# Mutations at an antibody interface with a RelE family toxin

The binder, an antibody Fv, covered a β-sheet face and the adjoining loops of a type II toxin-antitoxin RelE family toxin from Desulfovibrionaceae. This surface combined acidic side chains, exposed backbone and a hydrophobic patch. All structures and binding outcomes here were computed, and none was measured.

Target: MYTIEFTPNARRQLKKAPKDMAVRILAALKQLAEAPYQNTNVKKLVGSDFYRLRVADWRVIYDIYDDKLVITVLEMGHRKEVYR

Starting Fv: VH: QVQLQQSDAELVKPGASVKISCKASGYTFTDLNMHWAKQKPEQGLEWIGYIDPLNGVTKYNEKFKGKATLTADKSSSTAYMQLNSLTSEDSAVYFCKRHNNNHWGQGTTLTVSS VL: DIQMTQSPASLSVSVGETVTITCRASENIREYLAWYQQKQGKSPQLLVYAASKLADGVPSRFSGSGSGTQYSLKINSLQSEDFGSYYCQHLYPNSRTFGGGTRLEIK

Predicted complex (target, then binder):
Amino acid sequence: MYTIEFTPNARRQLKKAPKDMAVRILAALKQLAEAPYQNTNVKKLVGSDFYRLRVADWRVIYDIYDDKLVITVLEMGHRKEVYR
Amino acid sequence: QVQLQQSDAELVKPGASVKISCKASGYTFTDLNMHWAKQKPEQGLEWIGYIDPLNGVTKYNEKFKGKATLTADKSSSTAYMQLNSLTSEDSAVYFCKRHNNNHWGQGTTLTVSS
Amino acid sequence: DIQMTQSPASLSVSVGETVTITCRASENIREYLAWYQQKQGKSPQLLVYAASKLADGVPSRFSGSGSGTQYSLKINSLQSEDFGSYYCQHLYPNSRTFGGGTRLEIK
Repeated sequence: MYTIEFTPNARRQLKKAPKDMAVRILAALKQLAEAPYQNTNVKKLVGSDFYRLRVADWRVIYDIYDDKLVITVLEMGHRKEVYR
Repeated sequence: QVQLQQSDAELVKPGASVKISCKASGYTFTDLNMHWAKQKPEQGLEWIGYIDPLNGVTKYNEKFKGKATLTADKSSSTAYMQLNSLTSEDSAVYFCKRHNNNHWGQGTTLTVSS
Repeated sequence: DIQMTQSPASLSVSVGETVTITCRASENIREYLAWYQQKQGKSPQLLVYAASKLADGVPSRFSGSGSGTQYSLKINSLQSEDFGSYYCQHLYPNSRTFGGGTRLEIK
């Protein structure tokens, strides 16, 4: 199973999120970790290497390290603030 | 096992073009972007760009726009880089690299000599 | 564009010493930083991703640190297999730039 890691930037952004939203983001990341390539709420960002997970009007930017079975969350925020 | 096998070394004349291949195996080719990098002898690495093999979308380092053209063939799981209007400054080792993780091609040496 | 300044360019050290290599970015790169090791004649190998996370199989004597614009790779108790070249690379936001490299040589 994949594990979820956060960069310091992403951890600060999660802490700033409304508590209801933070809970939903963590739940969505847990589901993502079970099958990272088969989730329909995922889209590779145009012009980028990174993936976007949609959680309501928030976006979570992450990368995947298959050798370690790790999903690294790089940033998150409201869709108007997270442009990738 | 993930493998990226690059085409053999090339010796070419100034003004010519060359097409370097990178054949992928051991994973689903269209899942991850393929990157290319340049390394001149005794020098550092430069990022050239990448291609999304699923849809052909590319992104280039501005320095290499017009110099490099990236393509991918889904049916053969092969990425290509064409270099145009070659000069001695293009002599280098060129690597393909799958996005993330530790998967690089073995390198292709290009020598541009009159 | 975001520039990466890596230092030192070369370093001559003995086995058992501790080495620190630094990279400075011209802008905040939010921990979008990787470190690579390259042995002569070989492809680069990933050591550190996301500034501080060790890649699979990398010995614990390696560590990455930093945030914002300042990042470091530390090698504790250097081993003979650690000699070679080291590169940082930023990945933020949608471009890639390598640092100039550090050649680590045996004294």

H: and L: mark heavy- and light-chain residues, numbered sequentially along each chain; target residues have no prefix. Each round was built on and compared with the template, the best design so far.

## The central sheet and neighbouring loops

Round 1 introduced H:L32K in CDR-H1, where leucine had only grazed K44 and Y51. After this mutation, the binder was predicted to bind more tightly, and it became the template. The lysine hydrogen-bonded to the I64 backbone, although H:N101 lost its backbone bonds to D66 and D67. A long, positive side chain probably suited this acidic neighbourhood.

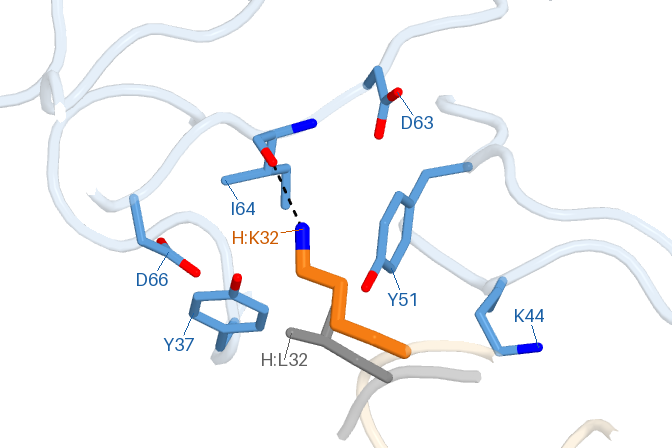
H:L32K near target K44, D63, I64 and D66, with the old side chain gray, the new one orange and target residues blue. The close-ups each come from a single predicted structure, whose polar contacts are dashed; only those that persist from model to model count as bonds in the text.

Round 2 combined L:Y49W/L:L54T/L:R96Q. Framework L:Y49 had hydrogen-bonded to E5 and K68, the L:L54 backbone had bonded to K68, and L:R96 had formed a salt bridge with D49. The prediction was a far worse binder. Tryptophan packed against Y65, K68 and V70 and bonded to T72, threonine kept the backbone bond, and glutamine hydrogen-bonded to D49. Losing the tyrosine hydroxyl or the arginine charge may have been responsible.

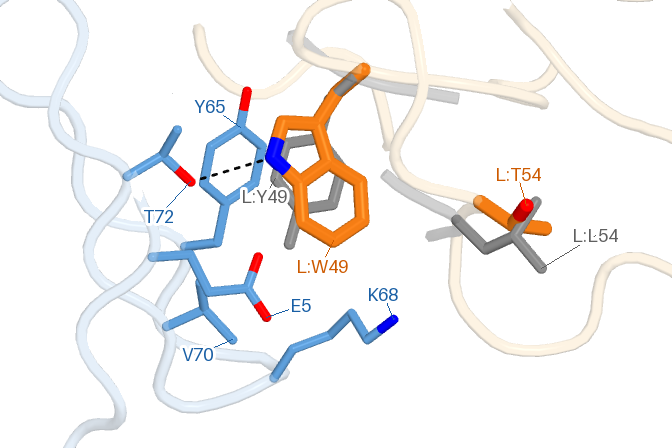
L:Y49W and L:L54T with target E5, Y65, K68, V70 and T72.

Round 3 tested H:N100V/L:Y32H/L:L91I. H:N100 in CDR-H3 had bonded to D63 and the I64 backbone, L:Y32 in CDR-L1 had rested on F50 and L74, and L:L91 had brushed F50. With these mutations, predicted affinity fell. Valine packed on D63 and Y65 without hydrogen bonds, histidine bonded to E75 but left F50, and isoleucine remained peripheral. Both polar and aromatic losses plausibly contributed.

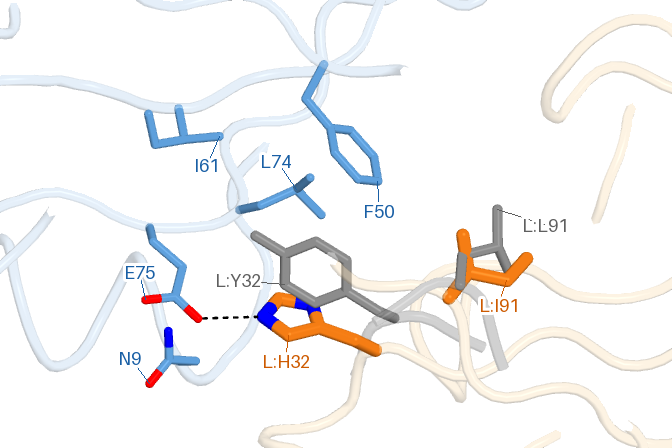
L:Y32H and L:L91I with target F50, L74 and E75.

Round 4 made H:Y50W/H:N102G/L:R96L. H:Y50 in CDR-H2 had bonded to the G47 backbone, H:N102 had skimmed D67, and L:R96 had paired with D49. Compared with the template, the set was predicted to reduce affinity. Tryptophan lay on G47 without bonding, glycine and leucine made no lasting contact, and H:N33 lost its bond to the S48 backbone. The loop from G47 to D49 was probably left short of polar partners.

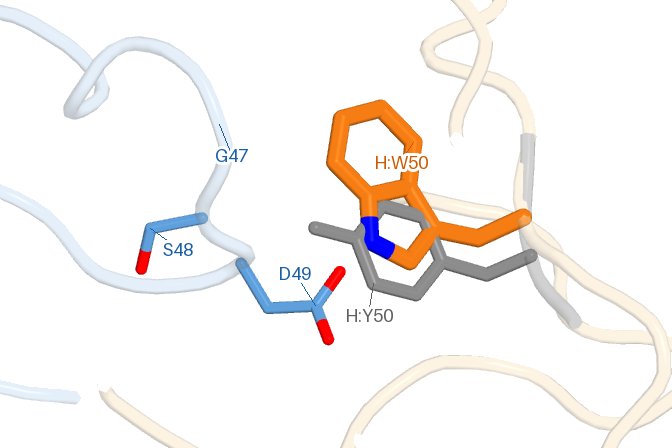
H:Y50W with target G47, S48 and D49.

## The rim of the interface

Round 5 introduced H:D31R, where aspartate had packed on Y37 and bonded through its backbone to Y51. The mutation seemed binding-neutral in the model and was not kept. Arginine preserved both interactions, suggesting that neither depended on charge.

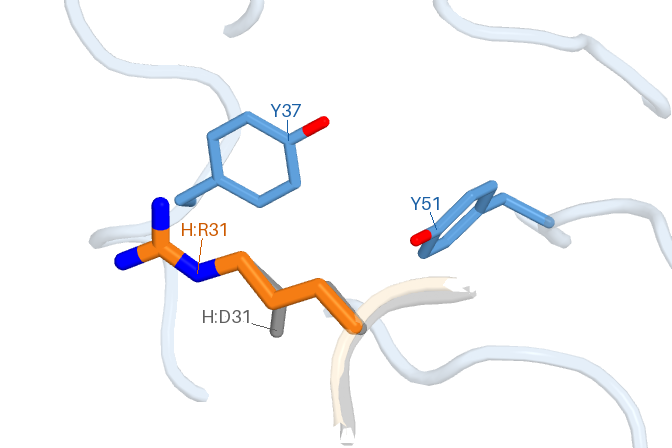
H:D31R with target Y37 and Y51.

Round 6 combined H:D52S/H:N55T/L:N94Y. H:D52 had formed a salt bridge with K44, H:N55 had grazed V46, and L:N94 had bonded to S48. Placed in the template, the set appeared inconsequential for predicted binding. Serine gave up the bridge and threonine made no stable contact, while tyrosine packed on G47, S48 and R84. The added packing may have offset the polar losses.

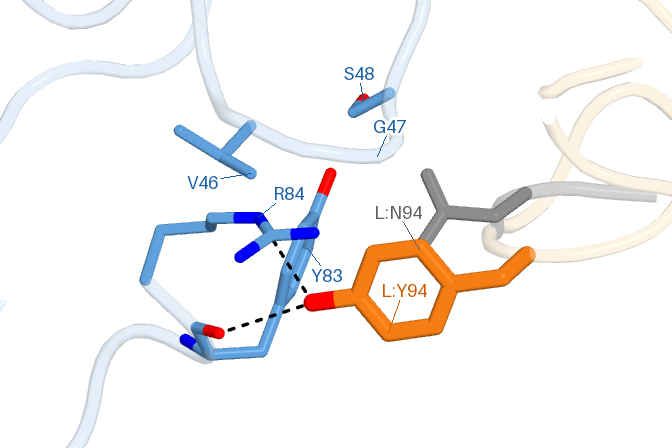
L:N94Y with target G47, S48 and R84.

Round 7 tested H:N55W/H:V57H/L:E31S. H:N55 and H:V57 had lain loosely near V46, while L:E31 had packed on T7 and P8 and bonded to the N9 backbone. The binder was then expected to bind far more loosely. Tryptophan found no consistent partner, histidine packed on V46, and serine retained only T7. Losing the hold on P8 and N9 was a plausible cause, though the heavy-chain mutations could also have mattered.

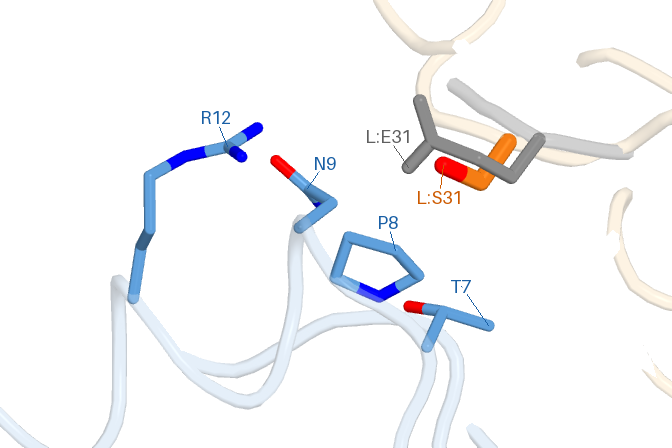
L:E31S with target T7, P8 and N9.

## The N-terminal segment and hydrophobic patch

Round 8 introduced L:A50Q in CDR-L2, where alanine had made slight contact with T7 and T72. The modelled result was a worse binder. Glutamine packed on both threonines, but L:E31 lost T7 and its N9 bond, and L:Y49 lost its E5 bond. The larger side chain apparently displaced its neighbours.

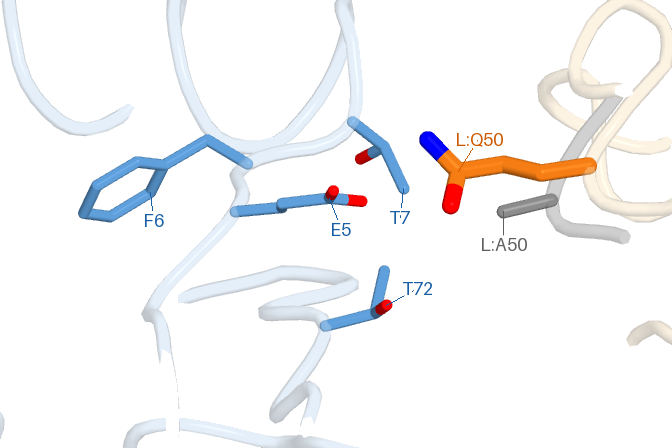
L:A50Q with target E5, T7 and T72.

Round 9 made L:Y32S/L:K53M/L:L91W. L:Y32 had covered F50 and L74, L:K53 had packed on E5, and L:L91 had brushed F50. With these mutations, computed affinity dropped. Serine lost contact, methionine only skimmed E5 to T7, and the salt bridge between L:R30 and E75 disappeared. Tryptophan took over F50 and L74, but apparently could not offset the losses.

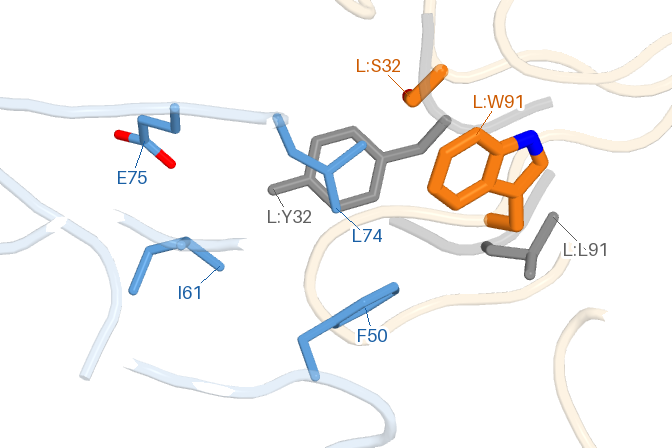
L:Y32S and L:L91W with target F50, L74 and E75.

Round 10 changed that same tyrosine alone, as L:Y32T. The mutation was predicted to reduce affinity relative to the template. Threonine reached L74 but not F50, and L:E31 slipped off T7. A large ring was probably needed to span the patch.

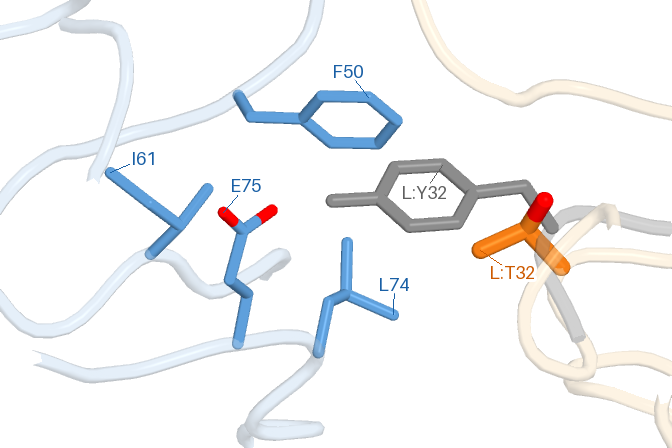
L:Y32T with target F50 and L74.

Round 11 combined L:L54M/L:L91F/L:P93R. The L:L54 backbone had bonded to K68, L:L91 had grazed F50, and L:P93 had grazed F50 and R84. The set seemed neutral for predicted binding. Methionine kept the backbone bond, phenylalanine packed on F50, and arginine lay against Y83. L:E31 gained a salt bridge with R12 while L:R30 lost its bridge with E75, so gains and losses may have cancelled.

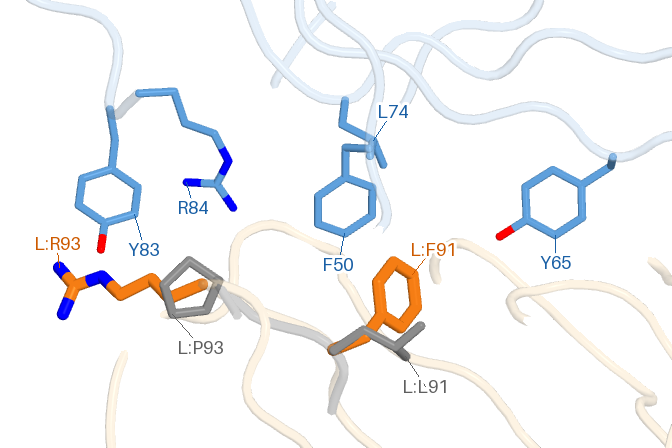
L:L91F and L:P93R with target F50, Y83 and R84.

Round 12 tested H:D31R/L:E31D/L:S52D. H:D31 had contacted Y37 and Y51, L:E31 had held T7 to N9, and L:S52 in CDR-L2 had lacked a stable partner. The combination was predicted to favour binding and became the template. H:R31 and L:D31 preserved their predecessors' contacts, L:D52 packed on P8, and L:K53 gained a bond to the F6 backbone. Since H:D31R alone had appeared neutral, a closer light-chain fit along this segment was the likelier explanation, although neither aspartate was tested separately.

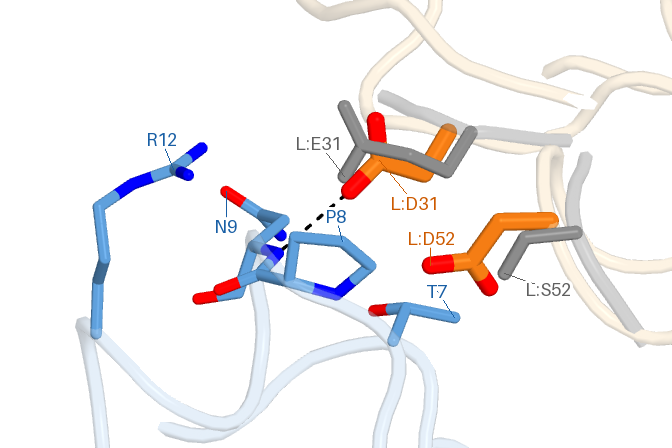
L:E31D and L:S52D with target T7, P8, N9 and R12.

## The D49 pocket, CDR-L3 and the E75 edge

Round 13 made H:N33Q/H:H99F/L:Y49F. H:N33 had hydrogen-bonded to K44, D49 and the S48 backbone, H:H99 to D49 and D63, and L:Y49 to E5 and K68. Afterwards, the binder was predicted to bind more loosely. Its pose shifted: glutamine bonded to the G47 backbone and, through its own backbone, to D49, while H:F99 packed on D49 and F50 and L:F49 made little contact. H:H35 also lost its D49 bond. New salt bridges to D66 and D67 apparently did not replace the disrupted hydrogen bonds.

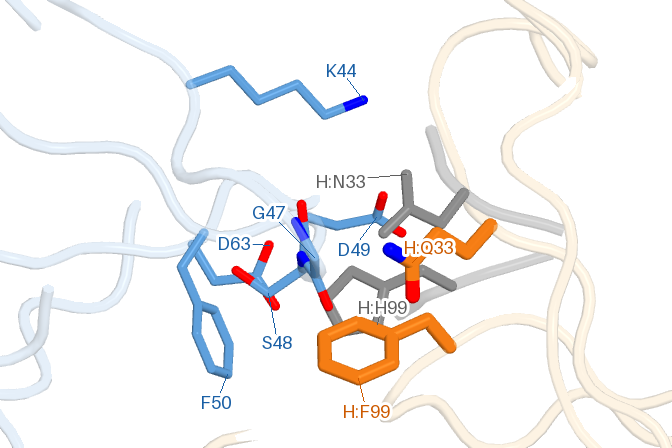
H:N33Q and H:H99F with target K44, G47, D49 and D63.

Round 14 introduced L:P93G/L:S95P/L:R96Y in CDR-L3. L:P93 had brushed F50, L:S95 had made no lasting contact, and L:R96 had paired with D49. The prediction was essentially no change in binding. Glycine and proline stayed clear of the target, and tyrosine only skimmed G47 to F50. The salt bridge thus seemed dispensable here, perhaps offset by a new bond from the L:Y92 backbone to R84.

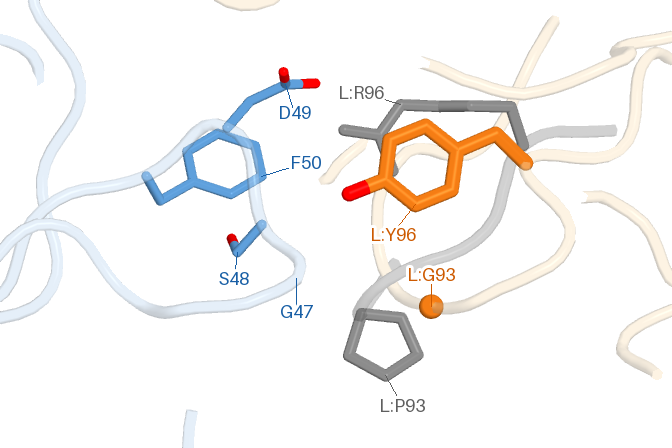
L:R96Y and L:P93G with target G47, S48, D49 and F50.

Round 15 tested L:N94Y alone, at an asparagine that now only grazed G47 and S48. Predicted affinity stayed about where it was. Tyrosine packed on Y83, a peripheral contact that apparently added little.

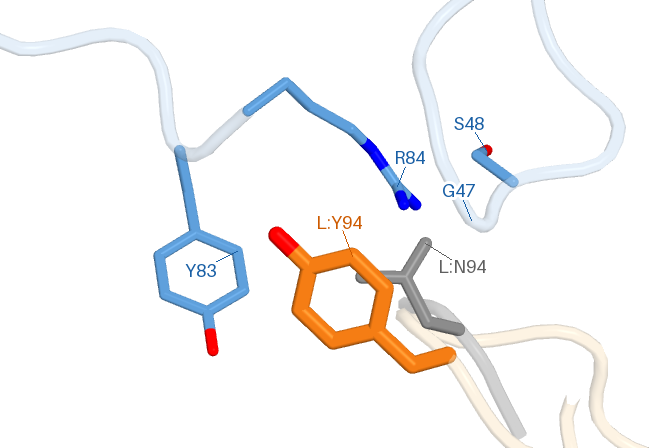
L:N94Y with target G47, S48 and Y83.

Round 16 made L:P93I, where proline had lightly touched F50. The mutation was expected to preserve the template's affinity. Isoleucine made no consistent contact, suggesting that this position contributed little.

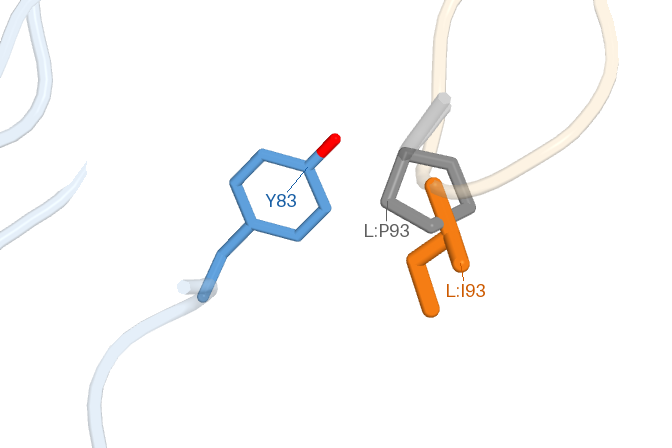
L:P93I with target Y83.

Round 17 combined L:R30I/L:Y32F/L:K53R. L:R30 had formed a salt bridge with E75, L:Y32 had covered F50 and L74 and bonded to E75, and L:K53 had contacted E5 and the F6 backbone. In the model, the set seemed to hurt binding. Isoleucine packed on N9 and E75, and phenylalanine kept the hydrophobic patch, but neither could bond to E75. Arginine paired with E5, yet lost the F6 bond and approached the like-charged R11. Either the unpartnered E75 or this repulsion could have contributed.

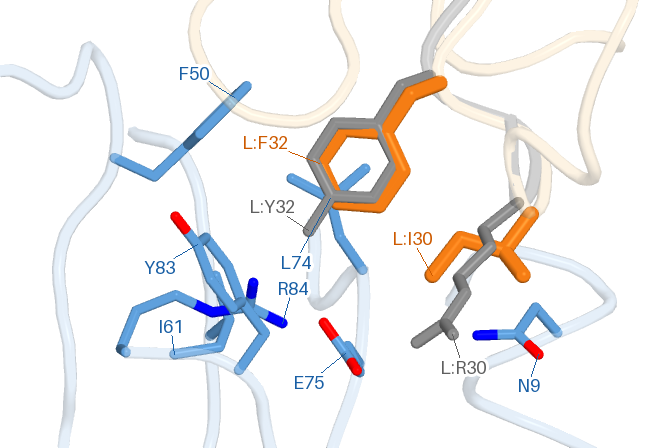
L:Y32F and L:R30I with target N9, F50, L74 and E75.

## What the predictions favoured

The best design came from round 12 and carried H:D31R/H:L32K/L:E31D/L:S52D. It had a confidently modelled interface and was predicted to bind far better than the starting Fv.

Final Fv: VH: QVQLQQSDAELVKPGASVKISCKASGYTFTRKNMHWAKQKPEQGLEWIGYIDPLNGVTKYNEKFKGKATLTADKSSSTAYMQLNSLTSEDSAVYFCKRHNNNHWGQGTTLTVSS VL: DIQMTQSPASLSVSVGETVTITCRASENIRDYLAWYQQKQGKSPQLLVYAADKLADGVPSRFSGSGSGTQYSLKINSLQSEDFGSYYCQHLYPNSRTFGGGTRLEIK

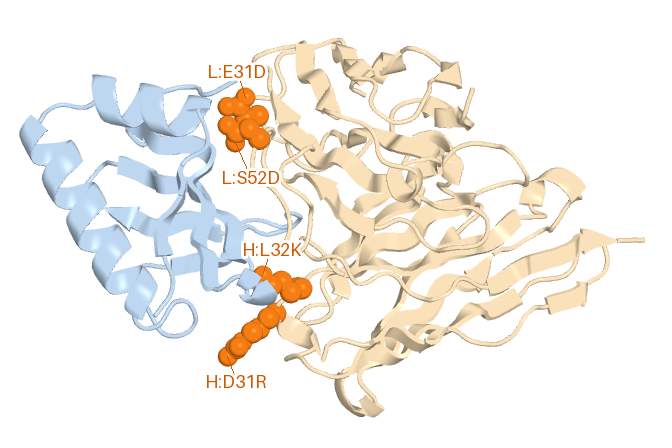
The final complex, with the target pale blue, the binder pale orange and side chains differing from the start as orange spheres.

At the acidic centre, the predictions favoured polar side chains: H:N33, H:H35 and H:H99 around D49, and H:H99 and H:N100 at D63, with H:Y50 bonding to the adjacent loop backbone. They also favoured lysine at H:32, which reached the I64 backbone and, in the final model, paired with D66.

On the light chain, they favoured tyrosine at L:32 to span F50 and L74, tyrosine at L:49 to bond to E5 and K68, and a small residue at L:50. The best design also placed aspartates at L:31 and L:52 against P8, with L:K53 at the F6 backbone. H:31 and L:93 to L:96 tolerated some substitutions without predicted gain.

The changes to avoid were shrinking L:32, crowding L:50 and, on the evidence of combined mutations only, removing hydrogen-bonding groups that faced D49, D63, E75 or the N9 backbone.